# Mutating a minibinder against TrbB

The starting design is a 63-residue minibinder that rests three helices and a loop against bacterial TrbB, the pilin assembly thiol-disulfide isomerase of the type-F conjugative transfer system.

Starting design: MESPREIAERIYRRFRDVIRAHPDGSNGSDEMGRLFTELMSLPIENPELADEVDRYWARLLTA

Target: MKKHTPLICILLTMLMPVHANSVTDALVKAQQNPTPLIEAATPQANTQEYGLAFIFSSTCPYCHQFAPTLQAFAKQTGLPVYAFSMDGRGLPQYPQPLTATKDILMTFYQTSSNATYPALFLVNLNNRKHVPLAIGNVPLSALNTTYQASLTYPHIKSRLQ

This is the structural model for those sequences.
């Protein structure tokens, strides 16, 4: 019986990544290699169903500080950014924003007069439900934490549905 | 030492006070960011606070 020669090959196979749809194929192949390698993916929002609403002003110093953080976050997640400017002017990272109209402010803040910016919301594009990911200037690590929480914790996730 | 519930109340009050002091909204500072992050993180380590933090959050959005 060929017990020992296949085990050496199995050790080398354990170093290779295995994707979820490949698990069935790996099980078929693994009649000789019974070590499933399942790599858990970090939850991600569907980029065709979710987007980011960014509320800012071009004269806001903290908005200028936050914009590169948001740009990195949007690149990592693949989520589209819909930037809304309080003064109609852009930032270097978002040079052609939409205007933050009264209707936009009522949607996200439920007021047109006391909005805090920069602010970032995760938005379900199908129904306009949303949760805040940042109110004020936050580092990327904090933004990633609130994003993951919005996808995994039931009390936050339910507000998107 | 503050309990998690007392922490949530302190963060809510400070966040509310900053919003009221700066009605033009241009003051979304590093402090505001830290307060937001700390409040949203509380239910991760204290799941029993989830509903209360949600209620604080809803009140801030309508303040």
């Amino acid at each position: 019986m060929k017990k020992h020669t296949p085990l050496i090959c199995i050790l080398l196979t354990m170093l290779m990544p295995v994707h979820a749809n490949s698990v069935t194929d790996a099980l078929v192949k693994a009649q000789q290699n019974p070590t499933p390698l399942i790599e858990a993916a970090t939850p991600q929002a569907n980029t065709q169903e979710y987007g980011l609403a960014f509320i800012f002003s071009s004269t806001c110093p903290y908005c200028h500080q936050f914009a590169p953080t948001l740009q990195a976050f949007a690149k990592q997640t693949g989520l589209p950014v819909y930037a809304f400017s309080m003064d109609g002017r852009g930032l270097p990272q978002y040079p052609q924003p939409l205007t933050a109209t009264k209707d936009i402010l009522m949607t996200f803040y439920q007021t047109s007069s006391n909005a805090t910016y920069p602010a970032l919301f995760l938005v379900n594009l199908n129904n306009r439900k949303h949760v805040p990911l940042a109110i004020g200037n936050v580092p990327l690590s904090a933004l990633n934490t609130t994003y993951q929480a919005s996808l995994t914790y039931p009390h936050i996730k339910s507000r998107l549905q | 030492m503050e309990s998690p519930r007392e922490i949530a109340e302190r963060i809510y009050r400070r966040f509310r006070d900053v919003i009221r002091a700066h009605p033009d909204g241009s003051n979304g500072s590093d402090e505001m960011g830290r307060l937001f992050t700390e409040l949203m993180s509380l239910p991760i380590e204290n799941p029993e606070l989830a509903d209360e933090v949600d209620r604080y959050w809803a009140r801030l959005l309508t303040a």

The binder's Phe36 and Trp57 lie against the target strand running from Pro132 to Ile135. The binder's loop meets target Tyr117 and Asn137, and its Asp54 forms a salt bridge with target Arg159. All structures and binding effects here come from computation rather than measurement.

## S26Q

Problem: Ser26, in the binder's loop, leans on target Tyr117. What happens when it becomes glutamine?

Solution: The mutant outperforms the starting design in silico and becomes the working design. Gln26 keeps the contact and adds a hydrogen bond to target Thr59. Its longer reach may help in this setting.

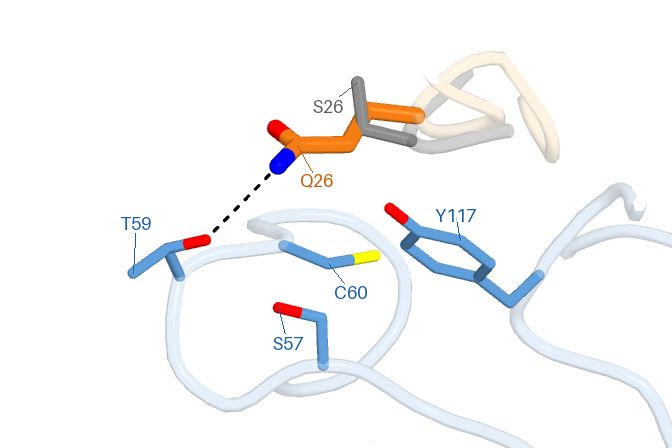
S26Q beside target Thr59 and Tyr117, with the old side chain gray, the new one orange and target residues blue. Each close-up shows one of several predicted models, with close polar atoms joined by dashes; some don't hold up in repeat predictions, and the text doesn't count them.

## I19Q

Problem: Ile19, in the binder's first helix, touches target Asn114. How does glutamine compare?

Solution: In silico it outperforms the working design, so I19Q is kept. Gln19 hydrogen-bonds to target Thr116, and binder Gln26 gains contact with target Cys60. An amide plausibly suits this polar target loop better than a hydrocarbon does.

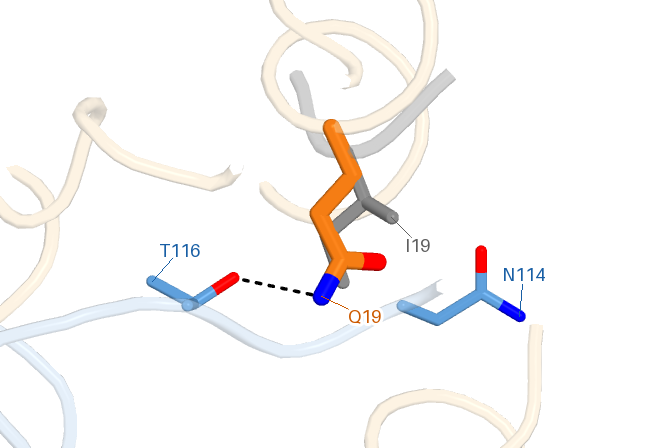
I19Q with target Asn114 and Thr116.

## D24G and F36Y

Problem: In the binder, loop residue Asp24 grazes target Tyr117, while Phe36 of the second helix covers target Pro132 through Ile135. What do glycine and tyrosine do in their places?

Solution: The pair outperforms the working design computationally and is carried forward. Tyr36 keeps the ring's contacts and hydrogen-bonds to the backbone of target Pro132. The backbones of binder Gly24 and Gly33 bond to target Tyr117 and Ile135, respectively. The new hydroxyl, a more flexible loop or both could be responsible.

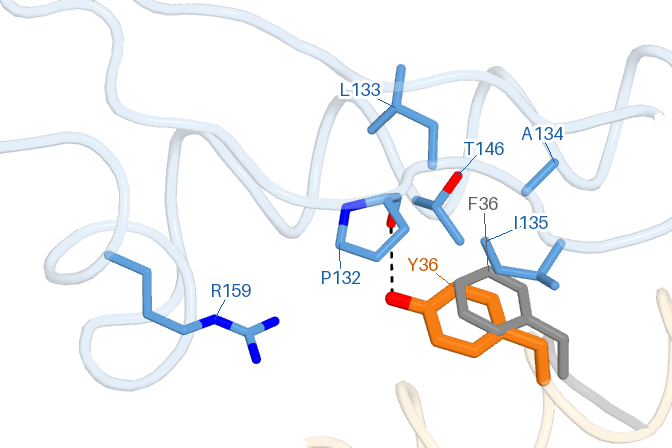
F36Y along target Pro132, Leu133, Ala134 and Ile135.

## N27Q

Problem: The binder's loop residue Asn27 sits against target Thr116 and hydrogen-bonds to it. Does lengthening it to glutamine matter?

Solution: The mutant underperforms badly in silico and is dropped. Gln27 touches target Cys60 instead, and binder Gly25 and Gln26 lose their bonds to target Tyr117 and Thr59. Although other contacts form, the longer amide seems to shift the loop's seating.

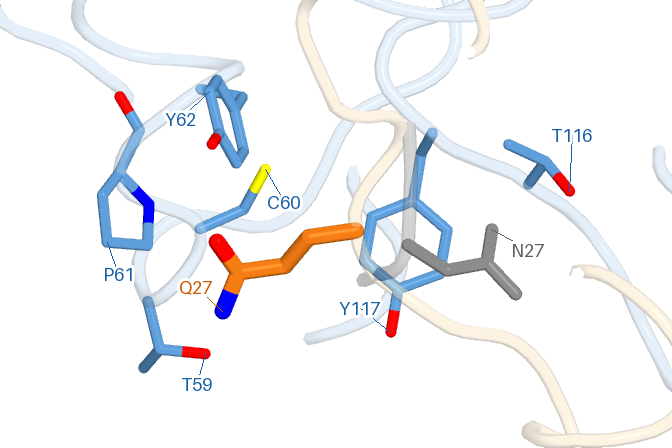
N27Q among target Cys60, Thr116 and Tyr117.

## M40R

Problem: Met40, in the binder's second helix, rests on target Thr146 and Ile156. How does arginine fare there?

Solution: It underperforms by a wide computed margin, and Met40 stays. Arg40 retains both contacts and adds hydrogen bonds to target Ser150 and the Pro132 backbone, so the contacts do not explain the loss. The cost of partly burying a charge is one possibility.

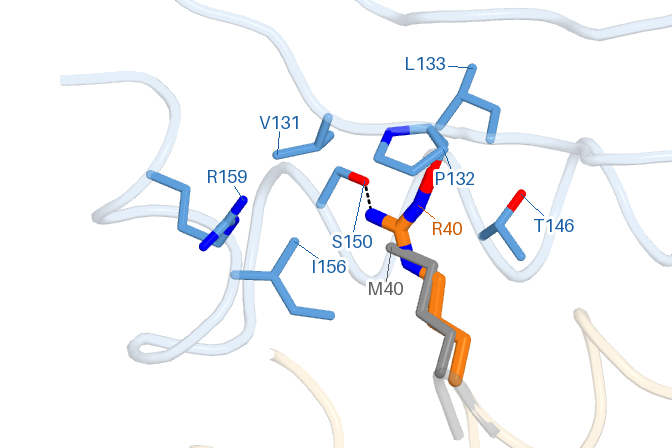
M40R with target Pro132, Thr146, Ser150 and Ile156.

## D30L, Y36L and I44W

Problem: Along the binder's second helix, Asp30 hydrogen-bonds to target Asn137, Tyr36 covers the target strand, and Ile44 meets target Tyr153. What follows from two leucines and a tryptophan?

Solution: This mutant greatly underperforms in silico and is set aside. It cannot be placed reliably on the target, so its contacts are unknown. Removing hydrogen-bonding groups or adding bulk could each be at fault.

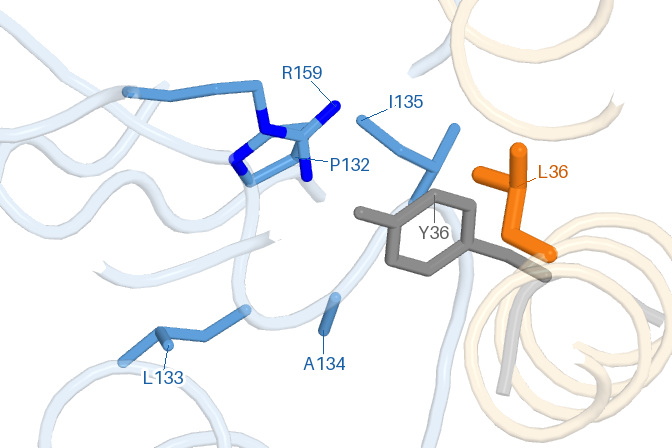
Y36L, with the mutant laid onto the earlier design's pose, near target Pro132 through Ile135.

## P23D, Q26M and L61M

Problem: In the binder's loop, Pro23 has no lasting partner, while Gln26 bonds to target Thr59 and touches Cys60 and Tyr117. Binder Leu61, in the third helix, meets target Tyr109. What if they become aspartate, methionine and methionine?

Solution: Together they underperform heavily in the prediction, and none is kept. Asp23 finds no steady partner, Met26 retains only target Cys60, and Met61 adds target Phe121. The loop loses hydrogen bonds to target Thr116 and Tyr117, a likely cost that cannot be traced to one mutation.

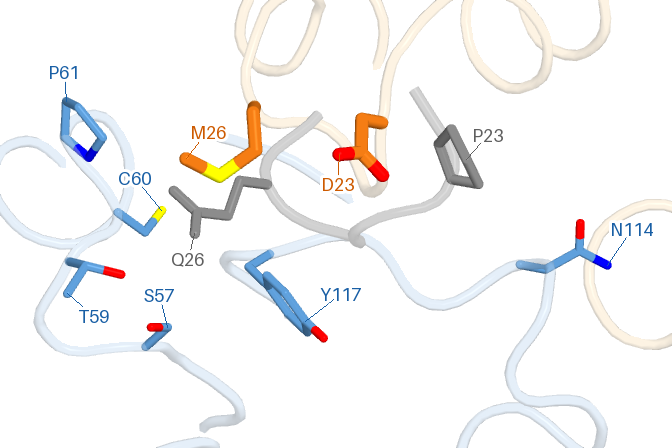
Q26M and P23D with target Thr59, Cys60, Asn114 and Tyr117.

## Q26S

Problem: Binder Gln26 still engages target Thr59, Cys60 and Tyr117. What does a return to serine do?

Solution: The computed result is about level, and Gln26 remains. Ser26 only brushes target Cys60, Tyr62 and Tyr117. The bond to Thr59 appears dispensable by now, perhaps because the mutations adopted since then help secure the loop.

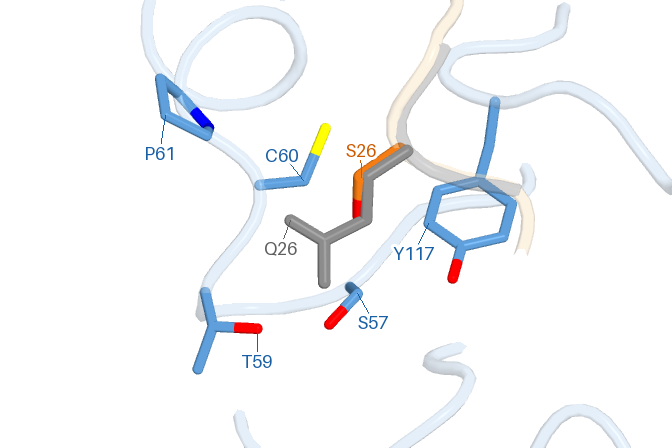
Q26S near target Thr59, Cys60 and Tyr117.

## D30Q

Problem: Binder Asp30 hydrogen-bonds to target Asn137. What is the effect of a longer, neutral glutamine?

Solution: The mutant underperforms sharply in silico, leaving Asp30 in place. Gln30 touches Asn137 without bonding to it, which suggests that the bond depends on aspartate's short reach or its charge.

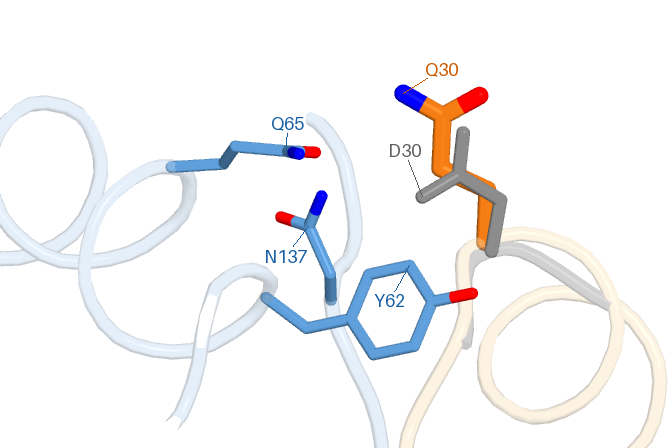
D30Q with target Tyr62, Gln65 and Asn137.

## N27D

Problem: Binder Asn27 bonds to target Thr116. How does aspartate, similar in shape but negatively charged, compare?

Solution: In silico it underperforms severely and is rejected. Asp27 merely skims target Tyr62, and binder Gly25 and Gly28 lose their backbone bonds to target Tyr117. Aspartate lacks the amide's hydrogen-bond donor, which may be what steadies the loop in this working design.

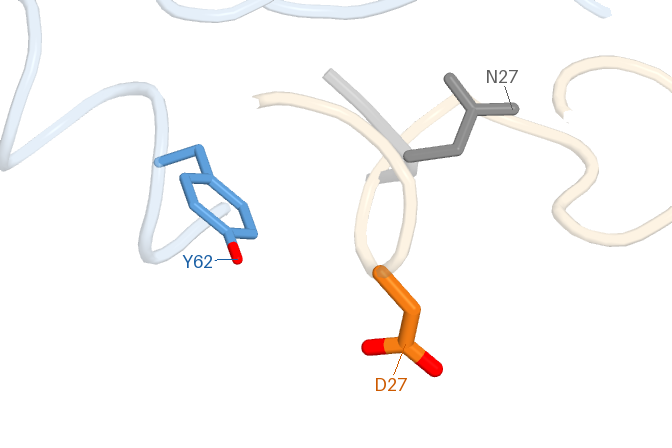
N27D near target Tyr62, with the old binder laid onto the new pose.

## M32V, P43Y and A58Q

Problem: In the binder's second helix, Met32 grazes target Thr116 and Ile135, and Pro43 meets target His155. Ala58, in its third helix, has no consistent partner. What do valine, tyrosine and glutamine bring?

Solution: The mutant outperforms the working design in silico and replaces it. Val32 settles against target Ile135. Tyr43 spreads over target His155, Ile156 and Arg159, hydrogen-bonding to His155 and Arg159, while Gln58 bonds to the backbone of target Tyr109. These additions seem jointly to outweigh the loss of the bonds from binder Gln26 and Asn27 to target Thr59 and Thr116.

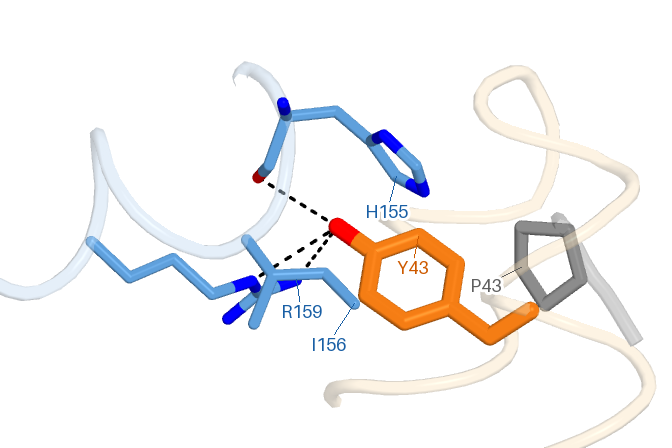
P43Y beside target His155, Ile156 and Arg159.

## Q19I, S29M and D54E

Problem: Binder Gln19 now lacks a stable contact, Ser29 in the loop touches target Tyr62 and pairs backbones with Asn137, and third-helix Asp54 forms a salt bridge with target Arg159. How do isoleucine, methionine and glutamate fare?

Solution: The combination underperforms computationally and is not adopted. Ile19 stays unengaged, Met29 adds target Thr116 and Gly136, and Glu54 keeps the salt bridge. However, binder Gly28 loses its backbone bonds to target Tyr117 and Asn137, and binder Tyr43 no longer lies against Arg159. These shifts may contribute, though no mutation is isolated.

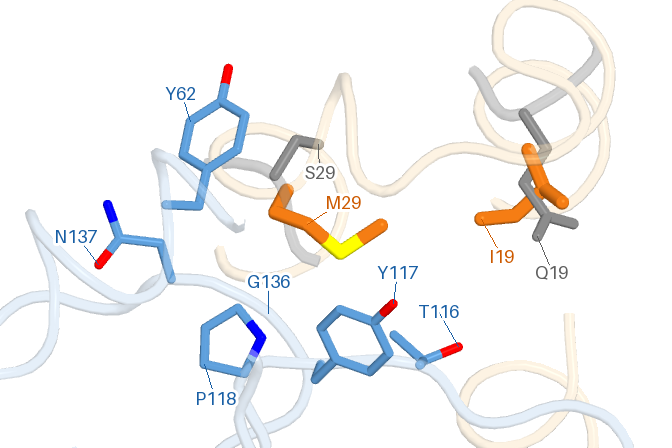
S29M and Q19I with target Tyr62, Thr116, Gly136 and Asn137.

## S29M and M40Q

Problem: Binder Ser29 meets target Tyr62 and Asn137, and binder Met40 touches target Thr146. What if they become methionine and glutamine?

Solution: Little changes in silico, so the working design stands. Gln40 keeps the Thr146 contact. Met29 again reaches target Thr116 and Gly136 while binder Gly28 loses its backbone bonds, so gains and losses may cancel.

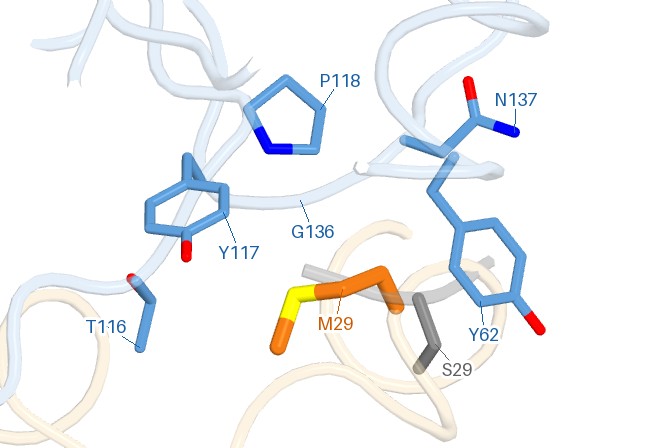
S29M among target Tyr62, Thr116, Tyr117 and Asn137.

## N27K

Problem: Binder Asn27 now makes only glancing contact with target Thr116 and Tyr117. What does lysine do here?

Solution: It roughly ties with the working design in silico and is not carried forward. Lys27 bonds to the backbones of target Asn114 and Ala115, while binder Gly28 loses its bond to target Tyr117. The new bonds may compensate, or the position may be more tolerant now that Asn27 has no Thr116 bond to lose.

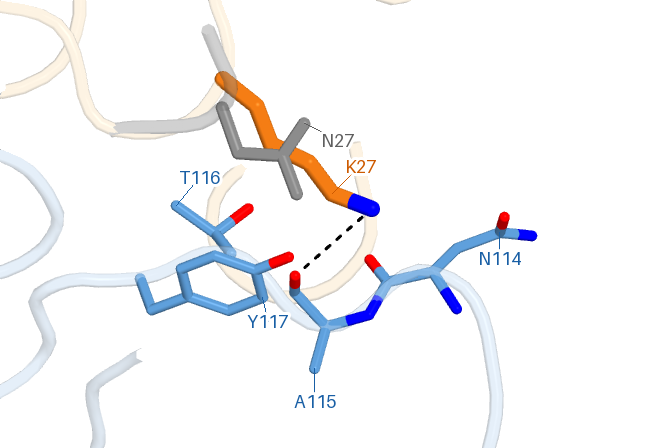
N27K with target Asn114, Ala115, Thr116 and Tyr117.

## Y36N

Problem: Binder Tyr36 spans target Pro132 through Ile135 and bonds to the Pro132 backbone. What happens with asparagine?

Solution: The mutant underperforms drastically in silico, and Tyr36 is retained. No dependable bound arrangement emerges. A small polar amide probably cannot cover this hydrophobic strand as an aromatic ring does.

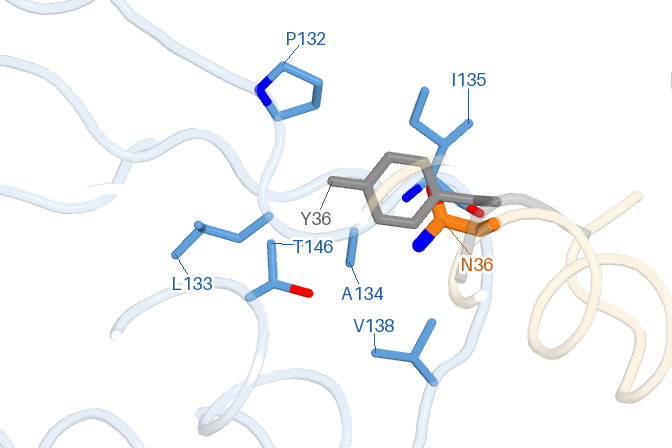
Y36N, with the mutant laid onto the earlier design's pose, beside target Pro132 through Ile135.

## D54S

Problem: Binder Asp54 pairs its charge with target Arg159. How does serine compare?

Solution: By a large computed margin, it underperforms and is discarded. Ser54 hydrogen-bonds to Arg159, but the salt bridge is gone, as are the bonds from binder Ala50 and Gln58 to target Arg159 and Tyr109. The charge pair likely helps position the third helix.

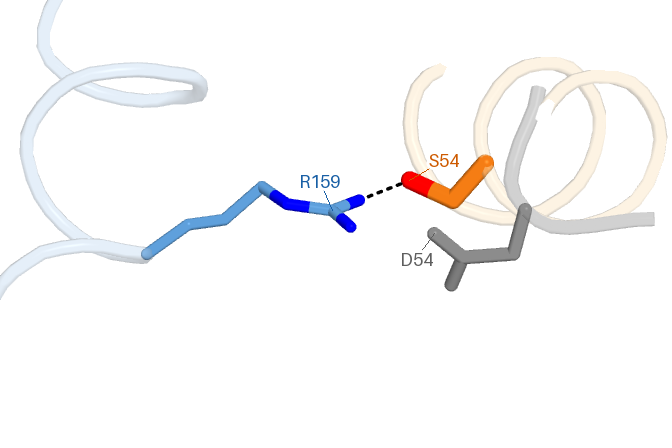
D54S with target Arg159.

## The final design and what TrbB wants

The best design carries I19Q, D24G, S26Q, M32V, F36Y, P43Y and A58Q. It far outperforms the starting design in silico, and its interface is predicted with confidence.

Final design: MESPREIAERIYRRFRDVQRAHPGGQNGSDEVGRLYTELMSLYIENPELADEVDRYWQRLLTA

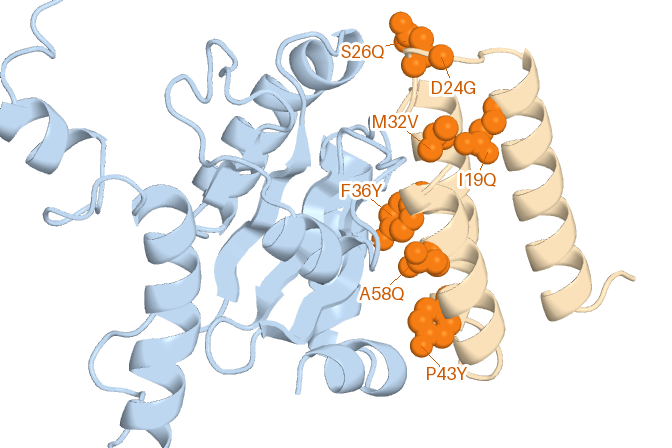
The final complex, with the target pale blue, the binder pale orange and side chains that differ from the start as orange spheres.

The predictions favor an aromatic ring at binder position 36 over target Pro132 through Ile135, with tyrosine also offering a hydrogen bond to the backbone. Hydrophobic binder residues Val32, Trp57, Leu60 and Leu61 gather around target Ile135. Two acidic anchors are favored as well: Asp30 for target Asn137, and Asp54 for target Arg159. Binder Tyr43 and Gln58 extend the hydrogen bonding to target His155 and Tyr109, although their predicted benefit is seen only together with Val32.

The binder's loop supplies backbone bonds to target Tyr117 and Asn137. Its position 26 accepts glutamine or serine, and position 27 suits asparagine or, in the final setting, lysine.

The predictions argue against asparagine at binder position 36, glutamine at 30, serine at 54 and arginine at 40, and against glutamine or aspartate at 27 where Asn27 bonds to target Thr116. Added contacts alone do not ensure stronger predicted binding, so the favored course is to preserve the ring and both acidic anchors while extending the interface around them.